# Fitting a minibinder to an arginine-rich site on a DUF5615 protein

An arginine near the target's C-terminus stood out at this binding site, met by acidic and hydrophobic side chains from two binder helices. The target was a DUF5615 domain-containing protein from Candidatus Woykebacteria, or possibly one domain of it. All structures and effects on binding described here were computed, so they are plausible estimates and not measurements.

Target sequence: MKFFADENIYKETVDFLREKGFKVNTVGEVGLSSAEDEEVVKYSANNKLILLTLDRRLPDIRFLPKEHSGIIVLRIRPASGEVINKTLLEFIQSNENLDFSNKLIILETNRVRIRST

Starting minibinder, 94 residues: MSPKEEAKEVLIRIIKAAGVGEELSLETEDEEIVDLIFEAADALSEPLSRALRIVAINYEILADDDDDDDEDFEYIAEVLEELLEAVEEERRSQ

Co-folded model of the target and the binder:
């Protein structure tokens, strides 16, 4: 699994995933700081990365790519790094064989919702 | 009626216009409403089908939040009213 972390994802969470052996690119590292949501989503799709975001609103419907490698929207409470990291790792480990293509995943502390876009 | 409830009422109207739901109300769970929207969208042509699914996903994400989202729900309701008109038109032309 290769991830793309939106600007609002905690550095602690990025570091945690990397320590666990996952490839994580960040918006800042690829020069997309302050980029529009459309550009972030397009980059993630074009580079076959799973987008991690806290964004409660998706890009305008006209701009969401028809093909993408997955979007995980983090809705974890409490929003501490410890709870987020634990919840995210448990999800990833429980779903190692999941095909994330064209899926939007709403990840909560105690449940997961998976929607095909 | 709150902006969230307004958006939910439009979602219910879309489900009914598509002919896939029974006895829906504001008391129906948000997740069930969105599931039914996905069923309705399966019967619609593109790009209407995809637009409806994505707006319903945005509604679902916002509906789980404790924050005051009135402006976001007002926007969603406006988009849903436009989608409802398109659904009604597609159904009449079939």
């Amino acid at each position: 699994m290769k991830f793309f972390a939106d600007e609002n994802i905690y550095k602690e969470t990025v570091d945690f995933l990397r320590e666990k052996g996952f490839k994580v690119n960040t918006v800042g590292e690829v020069g997309l700081s302050s980029a529009e949501d459309e550009e972030v989503v397009k980059y993630s799709a074009n580079n076959k990365l799973i987008l991690l975001t806290l964004d409660r609103r998706l890009p305008d419907i006209r701009f969401l790519p028809k093909e993408h490698s997955g979007i995980i929207v983090l809705r974890i409470r409490p929003a501490s790094g410890e709870v987020i990291n634990k919840t995210l790792l448990e999800f990833i480990q429980s779903n190692e064989n999941l095909d994330f293509s064209n899926k939007l995943i709403i990840l909560e502390t105690n449940r997961v919702r998976i929607r095909s876009t | 009626m709150s902006p969230k409830e307004e958006a939910k009422e439009v979602l219910i109207r879309i489900i009914k216009a598509a002919g896939v739901g029974e006895e829906l109300s504001l008391e129906t769970e948000d997740e069930e409403i969105v599931d039914l929207i996905f069923e309705a969208a399966d019967a619609l042509s593109e790009p209407l089908s995809r637009a409806l699914r994505i707006v319903a996903i945005n509604y679902e994400i916002l509906a789980d939040d404790d924050d005051d989202d009135d402006e976001d729900f007002e926007y969603i309701a406006e988009v849903l009213e436009e989608l409802l008109e398109a659904v009604e038109e597609e159904r009449r032309s079939q």

That arginine, Arg115, lay on a target strand, in a site mixing further arginines with hydrophobic residues. The binder approached mainly through helix 2, helix 3 and the acidic loop that followed. Each round altered the best design so far, called the parent.

## Round 1: Pro47

Aspartate went in place of Pro47, a binder helix 3 residue with no lasting target contact. The variant ranked lower than the parent. Asp47 formed a salt bridge with target Lys66, but binder Arg53 lost its hydrogen bond to target Ser116. An exposed ion pair may have been too little compensation.

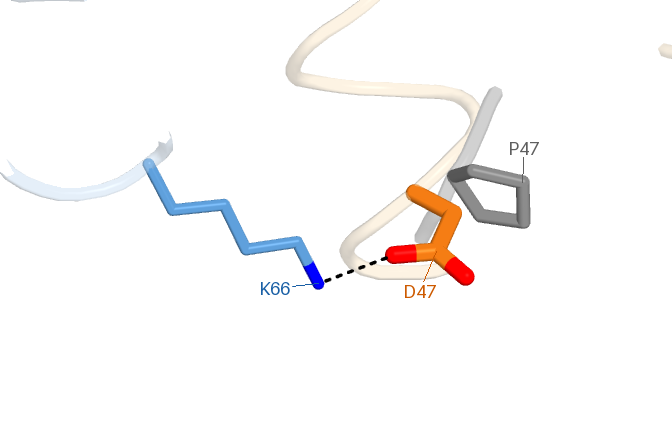
Aspartate in place of binder Pro47 beside target Lys66, with the old side chain gray, the new one orange and the target blue. These views use one predicted model apiece and draw its polar contacts as dashes; the discussion ignores those that don't recur across predictions.

## Round 2: Arg50

Histidine was tried in place of Arg50, which reached from binder helix 3 to hydrogen-bond with the backbone of target Leu64 and Pro65. Predicted affinity fell. No reliable binding pose emerged, perhaps because histidine was too short to reproduce both bonds.

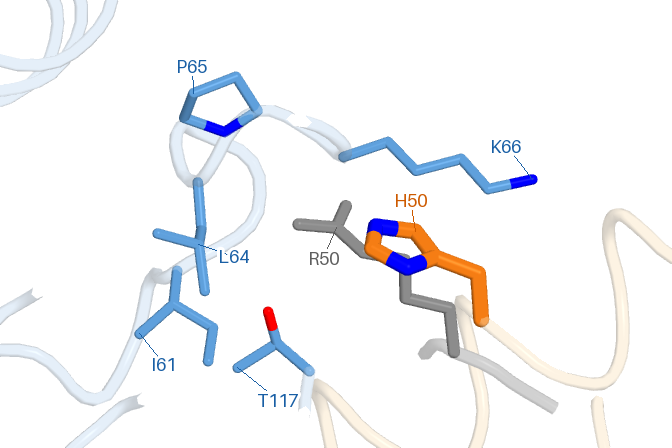
Histidine in place of binder Arg50, near target Leu64, Pro65 and Lys66.

## Round 3: Arg50

Phenylalanine in place of binder Arg50 altered the same link to the target backbone. This substitution was predicted to be damaging. The binder could not be placed with confidence, and the ring's lack of hydrogen-bond donors was a plausible cause.

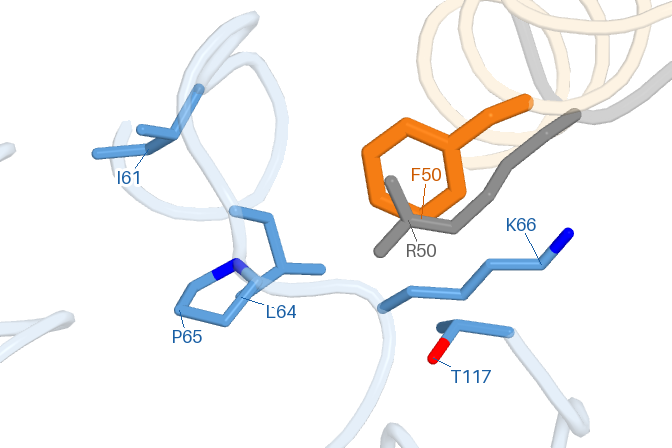
Phenylalanine in place of binder Arg50, near target Leu64, Pro65 and Lys66.

## Round 4: Val34

On binder helix 2, tyrosine went in place of Val34, which rested against target Arg115. The change was expected to hurt. The resulting pose was uncertain, so crowding by the much larger ring remained only a guess.

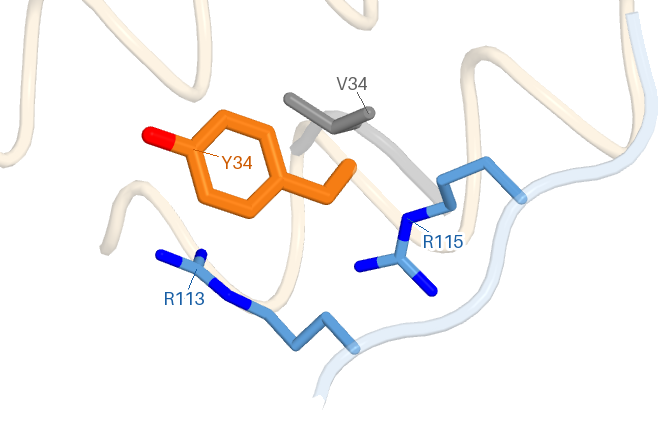
Tyrosine in place of binder Val34, with target Arg113 and Arg115.

## Round 5: Asp64

Serine went in place of Asp64 at the end of binder helix 3. The aspartate had paired with target Arg113 but also sat near the negatively charged target Glu108. The variant ranked higher and became the parent. Ser64 only grazed target Arg75 and Glu108, while binder Glu31 picked up a salt bridge to target Arg113. A neutral side chain probably relieved repulsion without leaving that arginine short of partners.

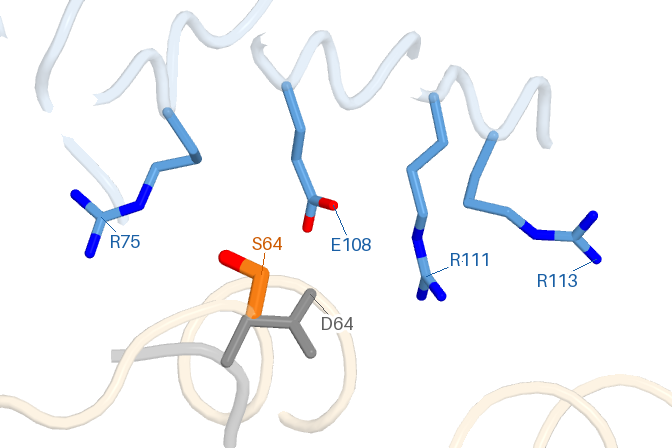
Serine in place of binder Asp64, among target Arg75, Glu108, Arg111 and Arg113.

## Round 6: Asn58

Methionine was put in place of Asn58, a binder helix 3 residue hydrogen-bonded to the backbone of target Pro59. Predicted affinity rose, and the substitution was kept. Met58 lay against target Asp60 and Ile61; binder Val55 also reached that isoleucine, and binder Tyr75 met target Arg62. Broader packing over this target loop apparently outweighed the lost hydrogen bond.

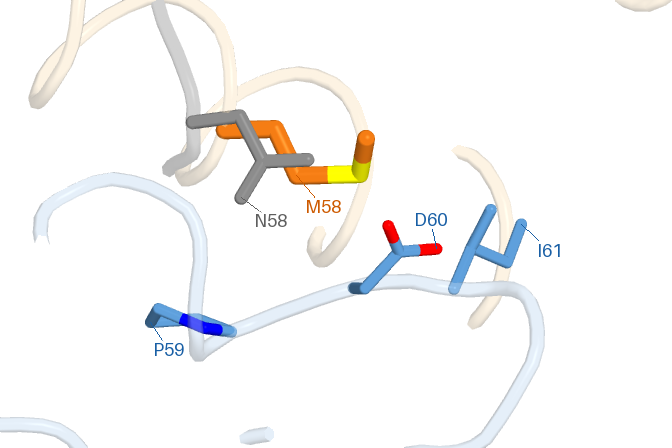
Methionine in place of binder Asn58, with target Pro59, Asp60 and Ile61.

## Round 7: Arg50

Histidine in place of binder Arg50 was now tried in the updated parent, where the arginine touched target Lys66 besides bonding to Leu64 and Pro65. The variant ranked far lower. His50 kept the bond to target Leu64 and touched Lys66 and Thr117, but the Pro65 bond disappeared, as did binder Arg53's bonds to the target's C-terminus. This suggested that arginine's reach and multiple donors mattered.

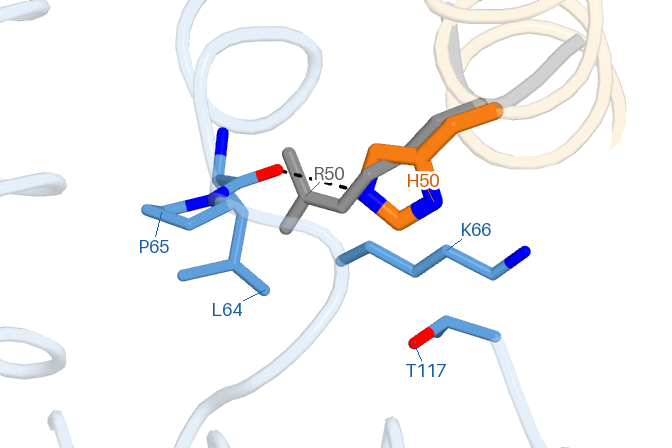
Histidine in place of binder Arg50 near target Leu64, Pro65, Lys66 and Thr117, with the old binder laid onto the new pose.

## Round 8: Glu60

Lysine went in place of Glu60 on binder helix 3. The glutamate had leaned on target Ile106 and Arg113 and made salt bridges with Arg113 and Arg115. Predicted affinity fell sharply. No trustworthy pose was found, most likely because a positive charge now faced the arginines.

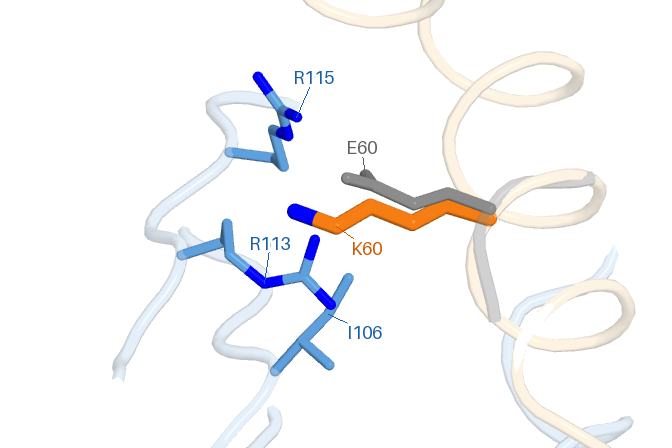
Lysine in place of binder Glu60, laid onto the earlier pose beside target Ile106, Arg113 and Arg115.

## Round 9: Glu31, Phe38, Ile61 and Asp66

The binder received aspartate in place of Glu31, glutamine in place of Phe38, leucine in place of Ile61 and glutamate in place of Asp66. On helix 2, Glu31 had paired with target Arg111 and touched Arg113, while Phe38 lay against target Arg115. On helix 3, Ile61 had nestled among target Arg56, Pro59, Val73 and Ile106. The binder's loop residue Asp66 had no stable partner.

The combination was predicted to be highly advantageous, and all four were carried forward. Asp31 kept the salt bridge and added a backbone hydrogen bond with target Arg115. Gln38 still touched that arginine and bonded to the backbone of target Ser116. Leu61 occupied the same pocket, Glu66 stayed free, and binder Leu62 gained a backbone bond with target Arg56. The new hydrogen bonds may have helped, although binder Arg53 lost its own, and no single substitution could be credited.

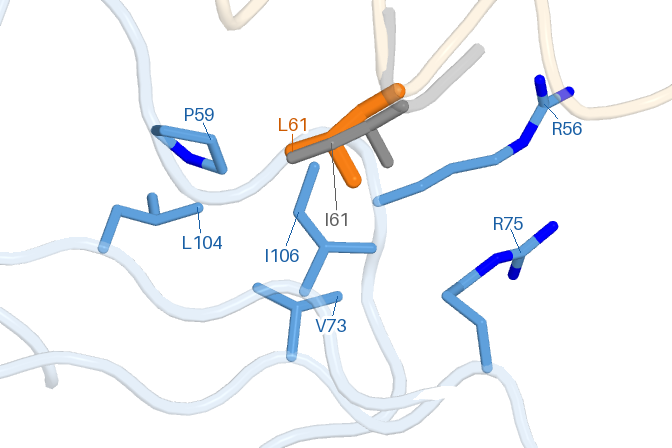
Leucine in place of binder Ile61, among target Arg56, Pro59, Val73 and Ile106.

## Round 10: Leu61

Phenylalanine was tried in place of binder Leu61, in the pocket lined by target Arg56, Pro59, Val73 and Ile106. The result was far inferior by the score. The ring additionally reached target Leu104, but binder Glu60 stopped packing against target Ile106 and Arg113, and binder Leu62 lost its backbone bond. The extra bulk seemed to dislodge its neighbours.

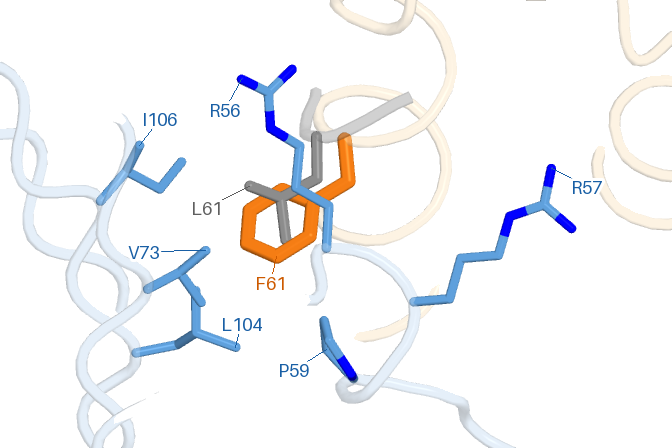
Phenylalanine in place of binder Leu61, with target Pro59, Val73, Leu104 and Ile106.

## Round 11: Gln38, Glu60, Asp65 and Asp67

This binder carried asparagine in place of Gln38, phenylalanine in place of Glu60, glutamate in place of Asp65 and proline in place of Asp67. Gln38 had contacted target Arg115 and Ser116, and Glu60 had bridged target Arg113 and Arg115. In the binder's loop, Asp65 had paired with target Arg56 and Arg75, while Asp67 merely brushed the former.

Together they were expected to hurt badly, and no dependable pose emerged. Losing the charge at binder position 60 was a reasonable suspect, but its effect could not be separated from the others.

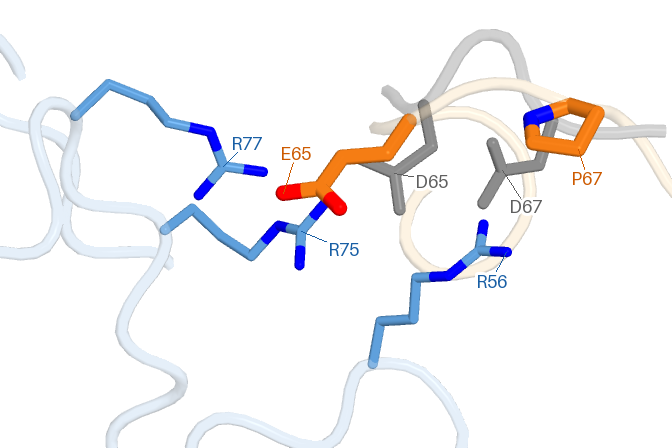
Glutamate and proline in place of binder Asp65 and Asp67, laid onto the earlier pose near target Arg56, Arg75 and Arg77.

## Round 12: Glu60

Aspartate went in place of binder Glu60, the partner of target Ile106, Arg113 and Arg115. The variant ranked far lower. Asp60 retained both salt bridges but no longer packed against target Arg113, and binder Asp31 lost its backbone bond with target Arg115. Charge alone was apparently insufficient: an acid shorter by one carbon may have reached the arginines only at the expense of nearby contacts.

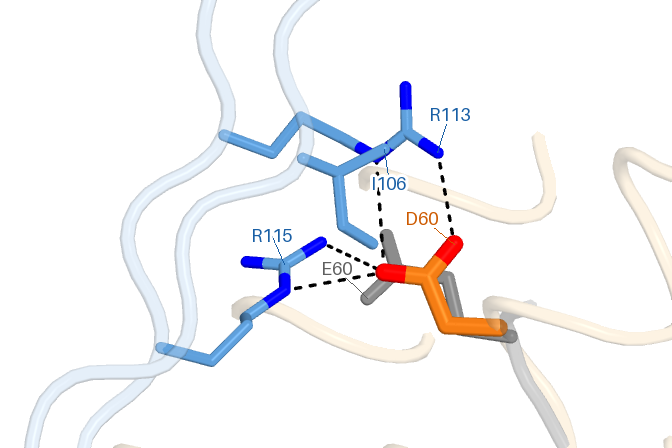
Aspartate in place of binder Glu60, with target Ile106, Arg113 and Arg115.

## Round 13: Asp35, Ile57, Glu60 and Asp65

The binder took tyrosine in place of Asp35, serine in place of Ile57, tryptophan in place of Glu60 and tyrosine in place of Asp65. Between them, the acids had paired with target Arg115, Arg113, Arg56 and Arg75. Ile57, on helix 3, had sat against target Pro59, Leu104 and Arg115.

The set was predicted to be severely damaging, and the binder's placement became uncertain. Removing complementary charges and a hydrophobic contact together probably cost too much, though the share of each was unknown.

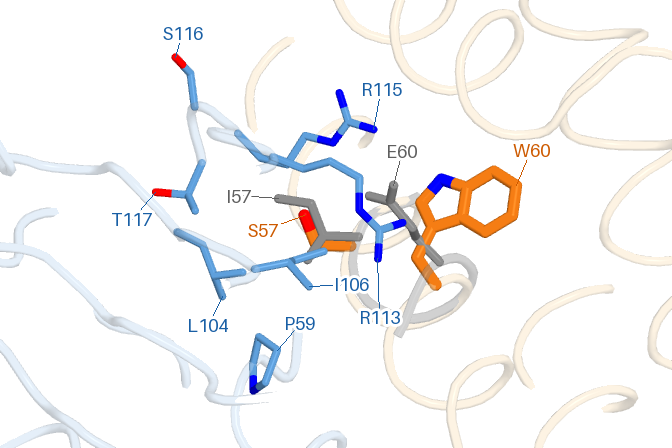
Serine and tryptophan in place of binder Ile57 and Glu60, laid onto the earlier pose near target Leu104, Ile106, Arg113 and Arg115.

## Round 14: Arg53

Histidine went in place of Arg53, which lay along target Ser116 and Thr117 from binder helix 3. Predicted affinity fell steeply. His53 bonded to the backbone of target Thr117, but the binder moved, and its Asp31 and Val34 lost contacts with target Arg111 and Arg115. The arginine may have helped hold helix 2 in position on the target.

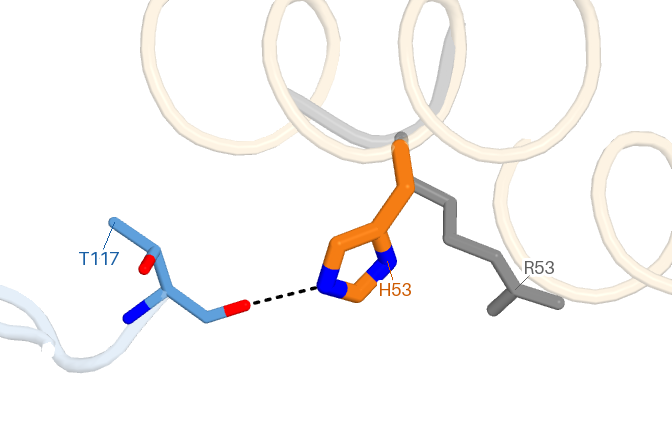
Histidine in place of binder Arg53 near target Thr117, with the old binder laid onto the new pose.

## Round 15: Arg53

Glutamine in place of binder Arg53 offered a flexible, neutral side chain to the same target residues, Ser116 and Thr117. It was far inferior by the score. Gln53 found no persistent contact, the binder shifted, and the same helix 2 contacts vanished. Both replacements pointed to a need for arginine's long side chain here.

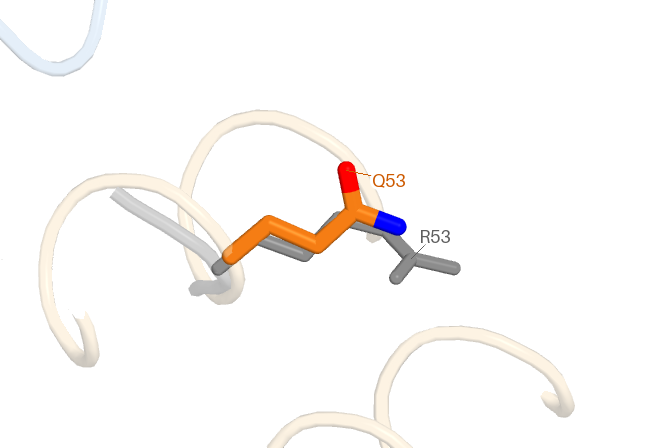
Glutamine in place of binder Arg53, with the old binder laid onto the new pose and no target residue close enough to draw.

## Round 16: Tyr75

On binder helix 4, histidine went in place of Tyr75, which rested against target Arg62. This variant ranked lower. His75 scarcely reached the arginine, and binder Ile54, Val55 and Ile57 lost packing against the same target loop. The larger tyrosine ring probably supported this edge of the interface better.

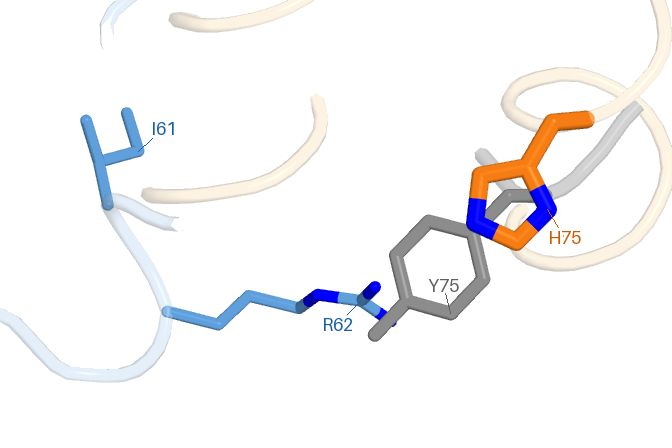
Histidine in place of binder Tyr75, with target Ile61 and Arg62.

## Round 17: Arg50

Tyrosine was tried in place of binder Arg50, still bonded to target Leu64 and Pro65 and touching Lys66. The substitution was expected to hurt greatly. Like histidine, Tyr50 kept the bond to target Leu64 and touched Lys66 and Thr117, but missed Pro65. None of the rings tried seemed able to copy arginine's hold on the backbone.

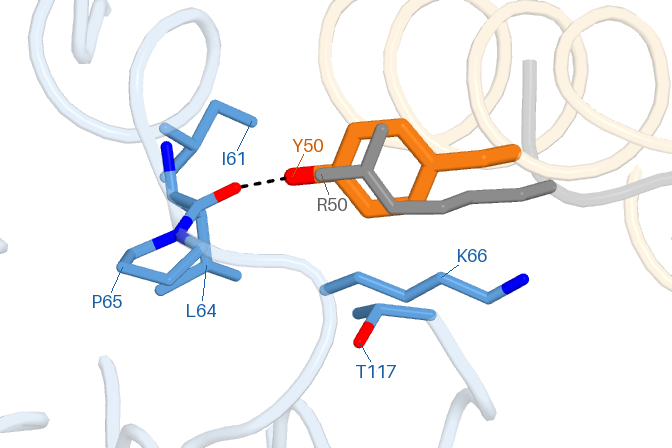
Tyrosine in place of binder Arg50, near target Leu64, Pro65, Lys66 and Thr117.

## Round 18: Ile57

Leucine went in place of binder Ile57, which fitted among target Pro59, Leu104 and Arg115. Predicted affinity fell a long way. Leu57 touched only the arginine, and the binder moved, giving up helix 2 contacts. Since the two side chains are isomers, the position of the branch probably mattered, beyond hydrophobicity alone.

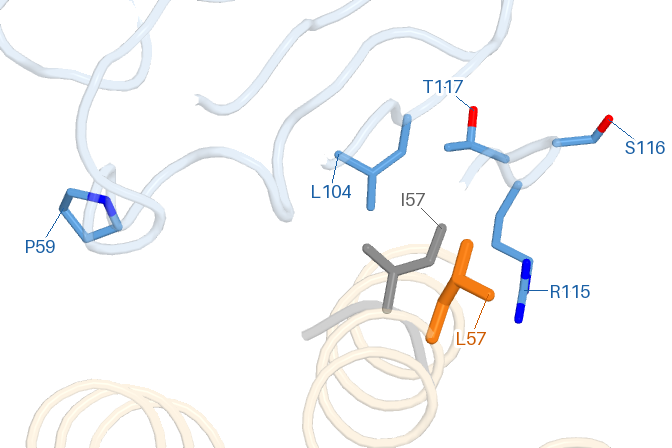
Leucine in place of binder Ile57, with target Pro59, Leu104 and Arg115.

## What the predictions favored

The best design came from round 9 and ranked far higher than the start. It carried Asp31, Gln38, Met58, Leu61, Ser64 and Glu66, and its interface was predicted with confidence.

Final sequence: MSPKEEAKEVLIRIIKAAGVGEELSLETEDDEIVDLIQEAADALSEPLSRALRIVAIMYELLASDEDDDDEDFEYIAEVLEELLEAVEEERRSQ

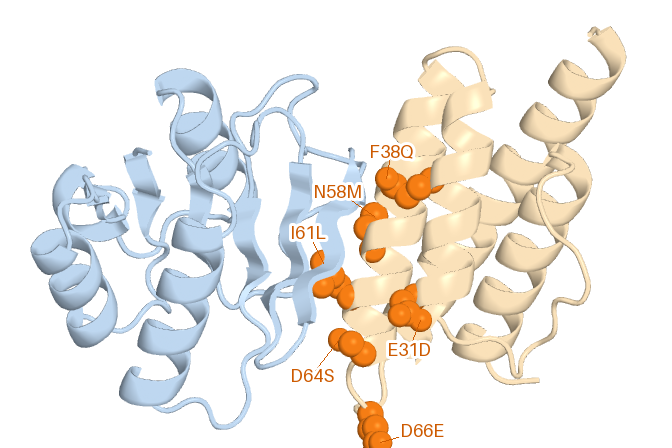
The whole final complex, with the target pale blue, the binder pale orange and side chains that differ from the start as orange spheres.

The predictions favored a closely fitted binder helix 3: isoleucine at 57, leucine over phenylalanine at 61, and methionine at 58 to cover the target loop. They preferred glutamate at binder position 60, apparently for both charge and length, and arginines at 50 and 53 to reach the target's loop backbone and C-terminus.

Around that core, binder Asp31, Asp35, Asp65, Asp69 and Asp72 paired with target arginines, and binder Gln38 bonded to the target backbone, though none was tested alone. The predictions also favored the binder's compact Val34, its aromatic Tyr75 and a neutral Ser64 near target Glu108. They argued against an acid beside that glutamate, a positive charge facing target Arg113 and Arg115, and rings at binder positions 34, 50, 53 or 61. At binder positions 57 and 60, even conservative substitutions were predicted to be very damaging.